Designing a minibinder for a Gemmatimonadota nucleotidyltransferase domain

A phenylalanine on a helix marks one end of this binding site, its aromatic ring offering a greasy surface beside a tyrosine and an arginine. The target is a nucleotidyltransferase domain-containing protein from a Gemmatimonadota bacterium, possibly just one domain of it, and the binder is a helical miniprotein of 75 residues. Every structure and binding change here is a computer prediction, not a laboratory observation.

Target: MPVTSNPELPTPEAVAAALGPHFDTRPEITAVFLYGSAVDGGPSRDLDFAVYVDRSRVPSSGDVDLALALAAEFSEALARPADVVVINDAPLALRYAASRGPVVMARDAEAVARFKERTWDEYCDFRPVALGYLREGW

Starting binder: MSKEEMLKKIIKELLELIDFAKNNPISEELKEELKEFFEKIIEAIPDKDIEELMFLEAELWKLKQKFLKEVRAKQ

Computed backbone of the complex, before any changes:
Amino acid sequence: MPVTSNPELPTPEAVAAALGPHFDTRPEITAVFLYGSAVDGGPSRDLDFAVYVDRSRVPSSGDVDLALALAAEFSEALARPADVVVINDAPLALRYAASRGPVVMARDAEAVARFKERTWDEYCDFRPVALGYLREGW
Amino acid sequence: MSKEEMLKKIIKELLELIDFAKNNPISEELKEELKEFFEKIIEAIPDKDIEELMFLEAELWKLKQKFLKEVRAKQ
């Protein structure tokens, strides 16, 4: 067991290279985003992955099983804890966070672009309303 | 969605997750995470704006996914 310092967090490029073989065998994965403290610069040991899937291949009832399998595969491939969530139906704040992070895999660049545009439109529409409400407050 | 409506949603989901933890073999690590989230809600909610509540909703959703994965892994 190593007693030295933890390794530095891998770059998004290194993550993409390490995980590449896992994407080739999984056509149901449309895109994978890295997000959370690894992207925001915190001293994190865990890597958070948001996975966007093709719903014609993965119904929502399959999300937990897929996330569990990928978490195990990614953790092994990266030699560090990895968490995976399927984000197709995740809350807006999480979808927004993922959409701003590095894309470590994209099978369909157009689908990724549409997901980002839709998510950003939703978030931007909500944020100005919320800020306006607070300023009008009291 | 109003601040009050978002708070009600978060609290409802939190209570459902607590009930889930009572009825399933959840690790002590995840139970501690749930306790910390509960304390965060109780202590800080009066001071949070809507955007901060959106991020709390996402955090709770992620915790729920961890619970579901842990239970699924034991089946």

The binder lays its third helix across the site. The helix begins by the target's Tyr123, Phe126 and Arg127, crosses a hydrophobic stretch around Pro91 and Leu94, passes the strand carrying Asp83 to Val85, and ends by Val64, Asp65 and Leu68. All edits are to the binder. Each design is compared with the reference, the best sequence so far, which at first is the starting binder.

1. Problem: Does L68G give the target a stronger predicted partner than the reference?

Solution: No, a much weaker one. The binder's Leu68, late in the third helix, rests against the target's Val64. Glycine has no side chain to offer and tends to destabilize helices, and either effect could explain the result. The design has no reliable pose to inspect.

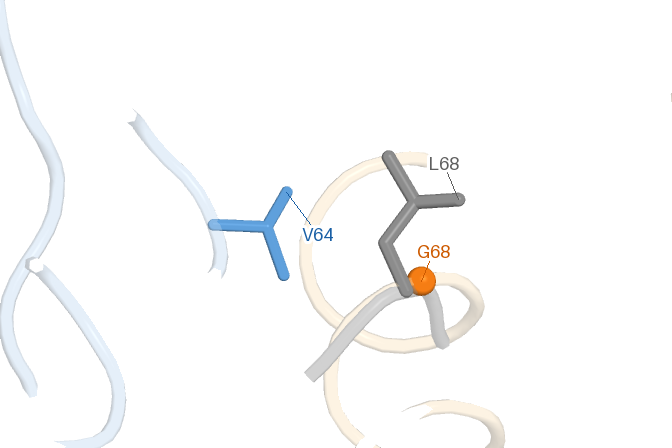
L68G beside the target's Val64, with the old side chain in gray, the new residue in orange and target residues in blue. In every panel, a dashed line is a polar contact in that particular model; the discussion ignores those that don't recur across predictions.

2. Problem: How should the design with L68V and K69V rank against the reference in predicted binding?

Solution: Far below it. The binder's Lys69 lies along the target's Val64, Ala67 and Leu68, forms a salt bridge with Asp83 and hydrogen-bonds to the backbone of Val84. Valine can make neither polar interaction, and it also shortens the binder's reach at position 68. No trustworthy pose emerges, and the two edits' effects cannot be separated.

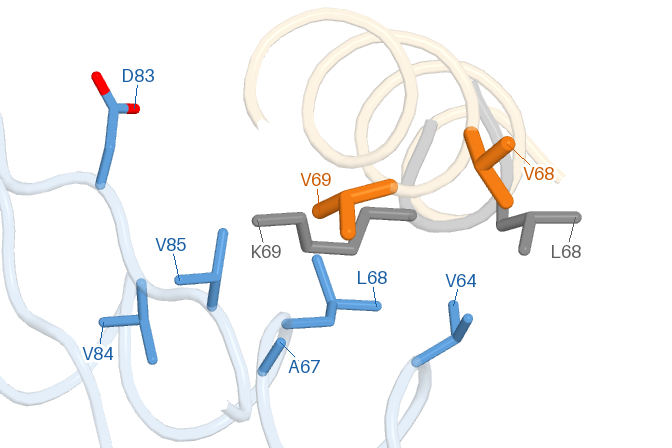
K69V and L68V with the target's Val64, Ala67, Leu68, Asp83, Val84 and Val85.

3. Problem: Would passing over K62R mean missing a better predicted binder?

Solution: No, it is expected to bind about the same. Midway along the helix, the binder's Lys62 touches the target's Tyr35 and Leu94 and pairs with Asp48. Arginine keeps all this, adding a hydrogen bond to Tyr35 and a salt bridge to Asp83. These bring no net gain, perhaps because charged groups must give up water to pair. Lysine stays.

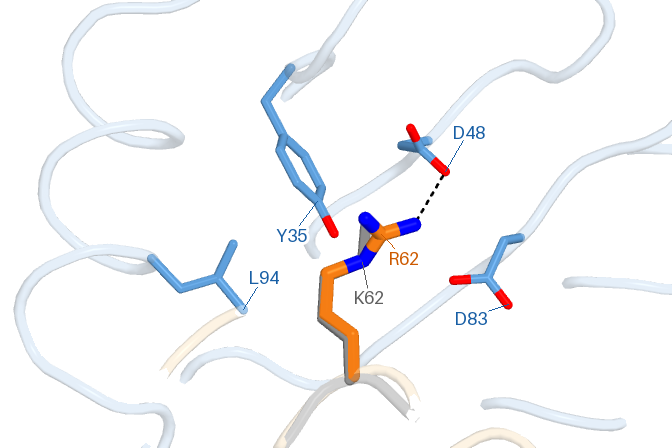
K62R with the target's Tyr35, Asp48, Asp83 and Leu94.

4. Problem: With M54V and A73L, is modelled binding tightened or loosened?

Solution: Loosened, by the look of it. The binder's long, flexible Met54 reaches the target's Leu92, Tyr123 and Phe126. Valine keeps Phe126 and picks up Ala93 but loses the others. Near the helix's end, the binder's Leu73 touches the target's Leu68, as alanine did. Elsewhere, the binder's Glu51 loses its hydrogen bond to Tyr123, and its Gln65 leaves Val85. This design alone cannot apportion the blame.

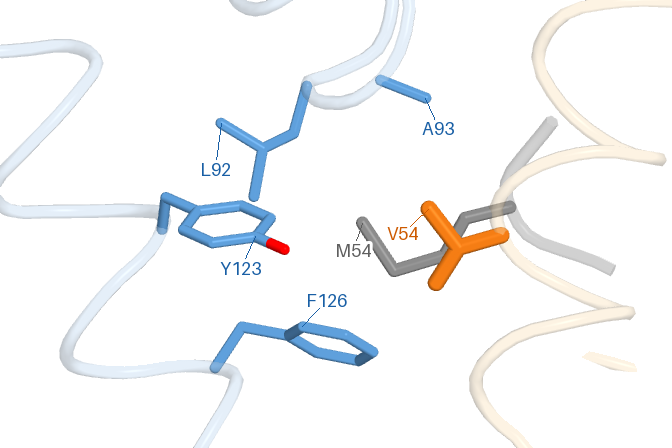
M54V with the target's Leu92, Ala93, Tyr123 and Phe126.

5. Problem: What does L68M do to the binder's predicted affinity?

Solution: Lowers it. Methionine still meets the target's Val64, but the binder's neighboring Arg72 loses touch with the target's Leu68. Leucine's branched shape may organize this corner better than a flexible chain does, so hydrophobicity alone seems insufficient.

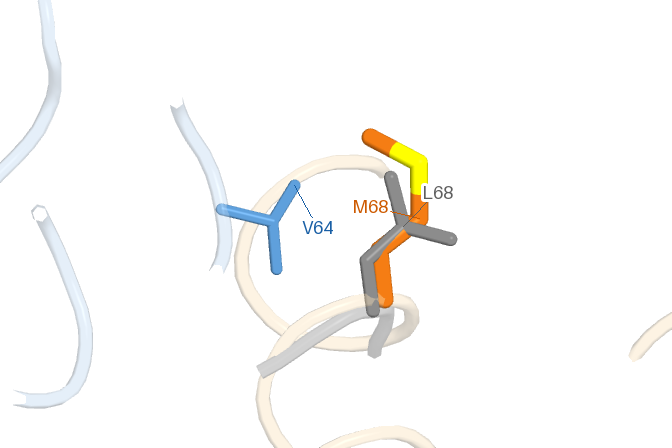
L68M beside the target's Val64.

6. Problem: Do L68F and R72V together make a stronger partner in the model?

Solution: No, a far weaker one. The binder's Arg72 lies against the target's Val64, Asp65 and Leu68, making a salt bridge with Asp65. Valine lacks that length and charge, while phenylalanine puts a bulky ring where leucine met Val64. Either could hurt, and the pose is too uncertain to say more.

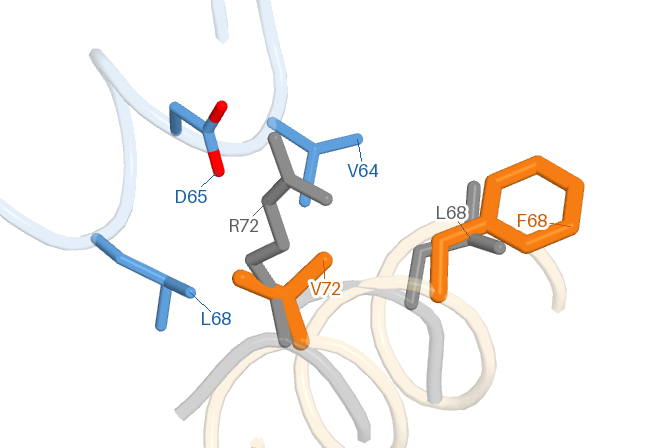
R72V and L68F with the target's Val64, Asp65 and Leu68.

7. Problem: Where does the design with K62N and K69L rank in predicted binding?

Solution: Far below the reference. Both edits remove a positive charge from the binder, giving up the salt bridges to the target's Asp48 and Asp83. Leucine also cannot replace Lys69's hydrogen bond to the Val84 backbone. These losses are plausible causes, though there is no dependable pose and neither edit is isolated.

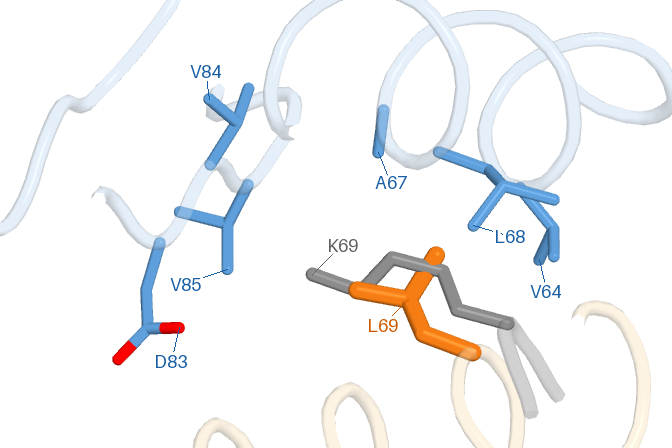
K69L with the target's Val64, Ala67, Leu68, Asp83, Val84 and Val85.

8. Problem: Would dropping K62F cost us a better binder?

Solution: No, predicted binding declines. Phenylalanine might seem suited to the target's Tyr35 and Leu94, but it cannot pair with Asp48 as the binder's lysine does, and its rigid ring may fit poorly. The model does not settle on a pose, so the cause stays open.

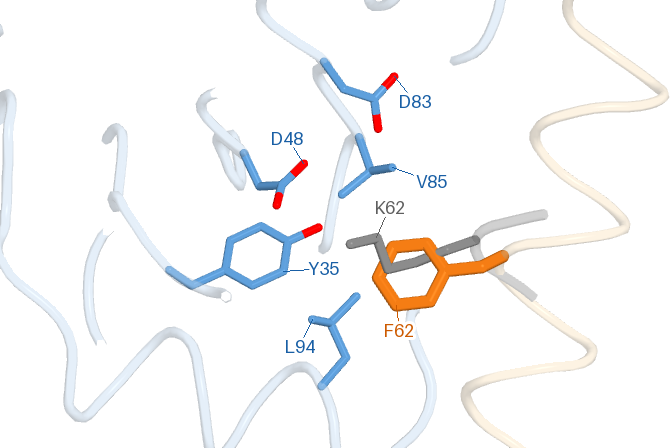
K62F with the target's Tyr35, Asp48, Asp83, Val85 and Leu94.

9. Problem: Do E51R and R72K tighten or loosen the computed binding?

Solution: They appear to loosen it. Early in the helix, the binder's Glu51 hydrogen-bonds to the target's Tyr123 and pairs with Arg127. Arginine loses both interactions and puts a positive charge next to Arg127. Lysine at binder position 72 preserves the contacts there, including the Asp65 salt bridge. The charge reversal is the likelier culprit, although it is not tested alone.

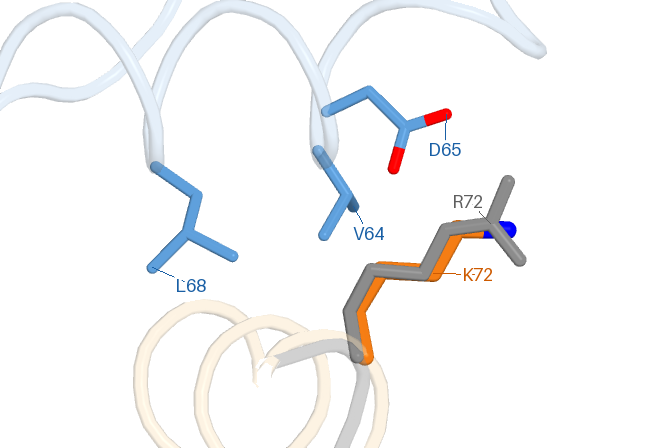
R72K with the target's Val64, Asp65 and Leu68.

10. Problem: What does A73L alone do to predicted affinity?

Solution: Raises it. The binder's residue 73 touches the target's Leu68 before and after, but leucine probably covers more of that hydrophobic side chain than alanine can. This also suggests that M54V caused the decline in design 4. A73L is carried forward in the new reference.

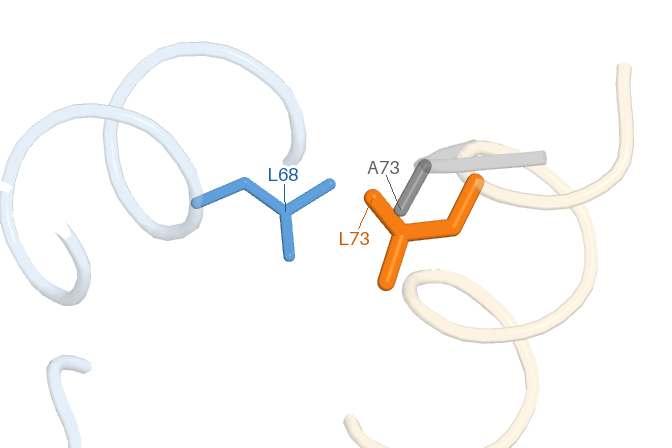
A73L beside the target's Leu68.

11. Problem: Is the target expected to find a stronger partner with M6L?

Solution: Yes, a stronger one. Position 6 lies in the binder's first helix, and neither methionine nor leucine makes lasting contact with the target. The interface contacts do not explain the gain, though better packing within the binder is possible. M6L joins A73L in the reference.

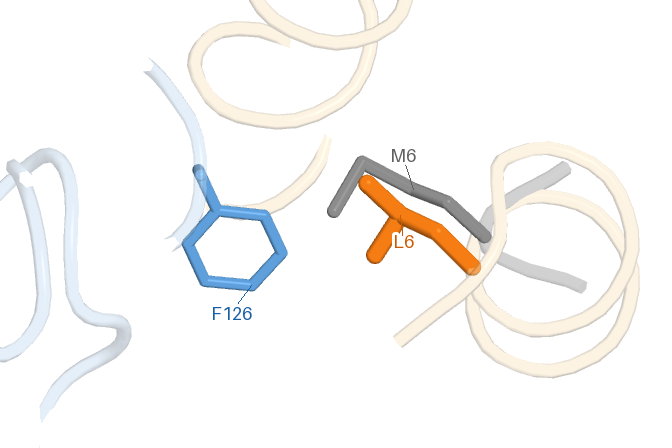
M6L shown with the target's Phe126.

12. Problem: How does W61F rank against the reference in modelled binding?

Solution: Far below it. The binder's Trp61 spans the middle of the site, from the target's strand residue Val85 to Ala90, Pro91 and Leu94. The smaller phenylalanine ring keeps the latter group but no longer reaches Val85, and the binder's Phe55 loses contact with Ala93. Tryptophan's broad surface seems to seat this whole stretch of helix.

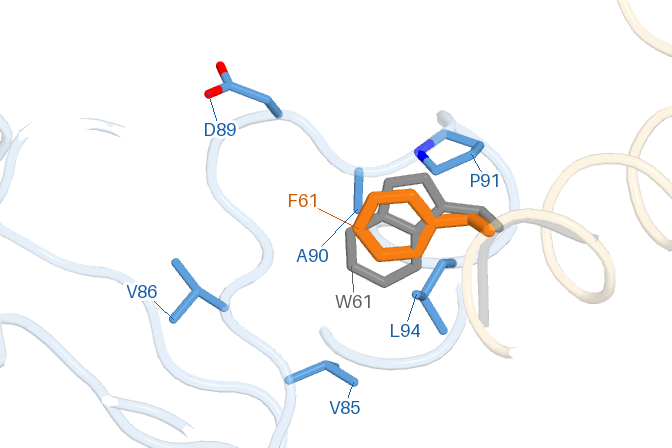
W61F with the target's Val85, Val86, Asp89, Ala90, Pro91 and Leu94.

13. Problem: If we set K62E aside, do we miss a better binder?

Solution: No, binding is predicted to weaken. In the current reference, the binder's Lys62 hydrogen-bonds to the target's Tyr35 and packs against Tyr35 and Leu94, without the earlier Asp48 salt bridge. Glutamate keeps the hydrogen bond and the Leu94 contact but loses the packing against Tyr35. Its negative charge is probably also unwelcome near the target's Asp48 and Asp83.

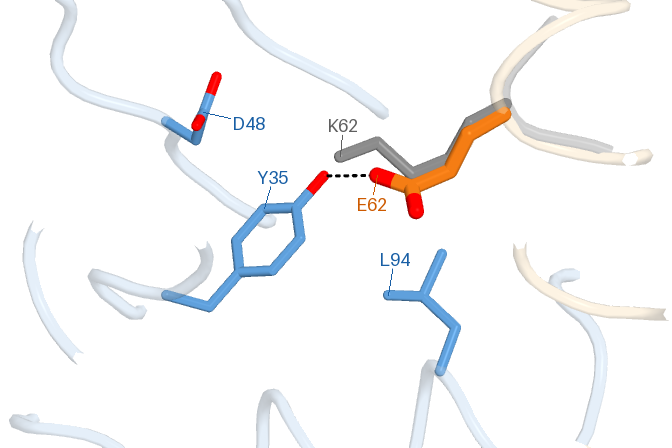
K62E with the target's Tyr35, Asp48 and Leu94.

14. Problem: With I50M, does predicted binding become tighter or looser?

Solution: Looser, it seems. The binder's Ile50, early in the third helix, sits against the target's Phe126, and so does methionine. The contacts leave the decline unexplained, though a compact, branched side chain may meet the ring better than a flexible one.

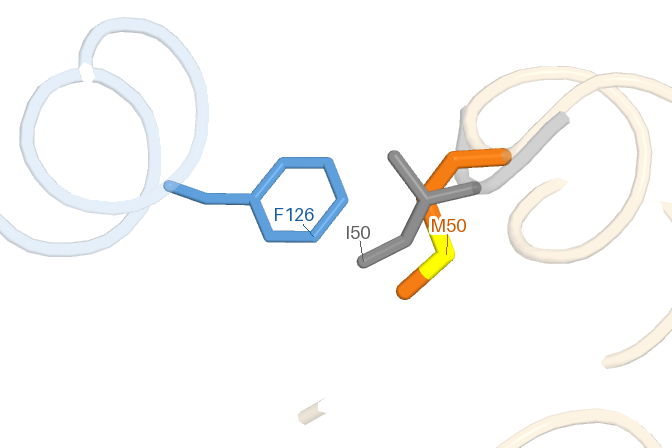
I50M beside the target's Phe126.

15. Problem: What do L14F and K62L do to the computed affinity?

Solution: They raise it. The binder's Leu62 gives up Tyr35, keeps Leu94 and gains Val85, joining Trp61 on the target's hydrophobic middle. Position 14, in the binder's first helix, has no persistent target contact as either residue. Leucine may fit at 62 where phenylalanine did not, but L14F could also be contributing, so the credit goes to the pair. Both edits enter the reference.

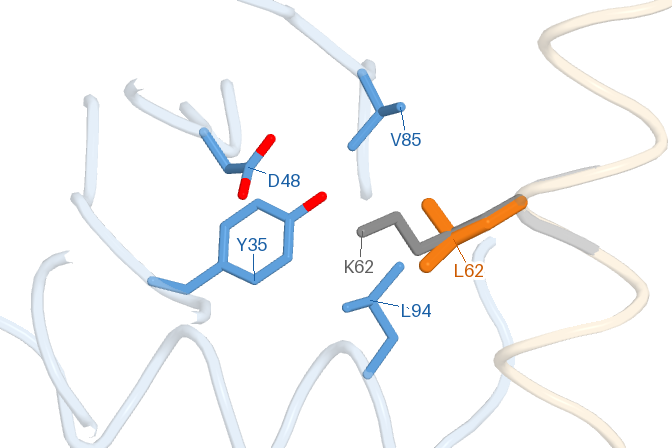
K62L with the target's Tyr35, Asp48, Val85 and Leu94.

16. Problem: Do F55R and K69L give the target a stronger predicted partner?

Solution: No, a much weaker one. The binder's Phe55 rests on the target's Ala93, which arginine only grazes. Leucine at binder position 69 touches the target's Val64 and Leu68 but forfeits the Asp83 salt bridge and the Val84 backbone hydrogen bond. The binder's Met54 gains contact with Ala93, while its Glu51 loses the bond to Tyr123. Either edit could drive the decline, and neither is kept.

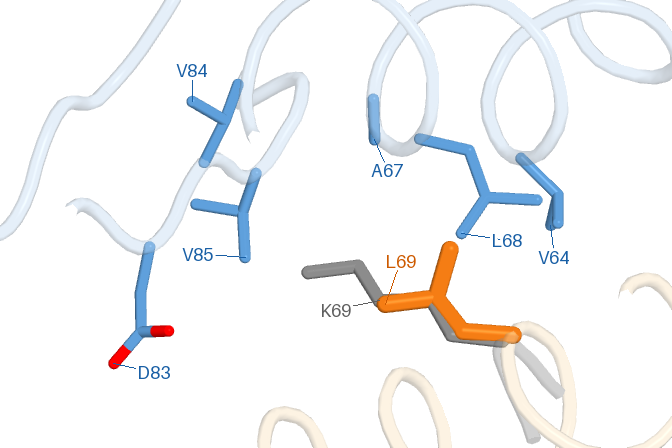
K69L with the target's Val64, Ala67, Leu68, Asp83, Val84 and Val85.

The best overall is design 15, carrying M6L, L14F, K62L and A73L. It is predicted to bind far better than the starting binder, with a confidently modelled interface in which the binder's Met1 also touches the target's Phe126.

Final binder: MSKEELLKKIIKEFLELIDFAKNNPISEELKEELKEFFEKIIEAIPDKDIEELMFLEAELWLLKQKFLKEVRLKQ

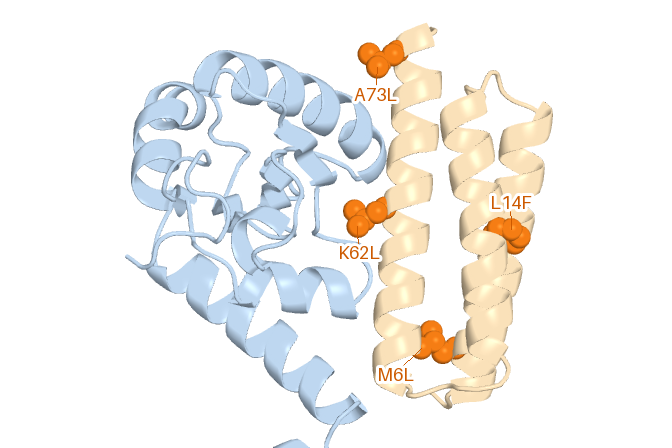
The final complex, with the target in pale blue, the binder in pale orange and side chains that differ from the start as orange spheres.

For this target, the predictions favor a helix with a hydrophobic middle and matched charges toward its ends. In the middle, they favor the binder's Trp61 spanning the target's Val85 to Leu94, with Phe55 retained on Ala93. Binder position 62 accepts lysine or arginine, and does well as leucine alongside Phe14, but phenylalanine and glutamate there are disfavored.

At the target's Phe126, the favored binder residues are a branched Ile50 and a long Met54, with an acidic Glu51 facing Tyr123 and Arg127. At the other end, the binder's Leu68 suits Val64, its Leu73 suits the target's Leu68, and a long positive side chain at 72 pairs with Asp65. Lys69 looks worth keeping for the target's Asp83 and Val84 backbone: every design replacing it fares far worse, although each carries a second edit.

The predictions discourage shrinking the binder's Trp61 or Met54, swapping its Ile50 or Leu68 for methionine, putting glycine at 68, and placing like charges together. They also reward attention to the binder's first helix, where Leu6 improves modelled binding without any steady contact with the target.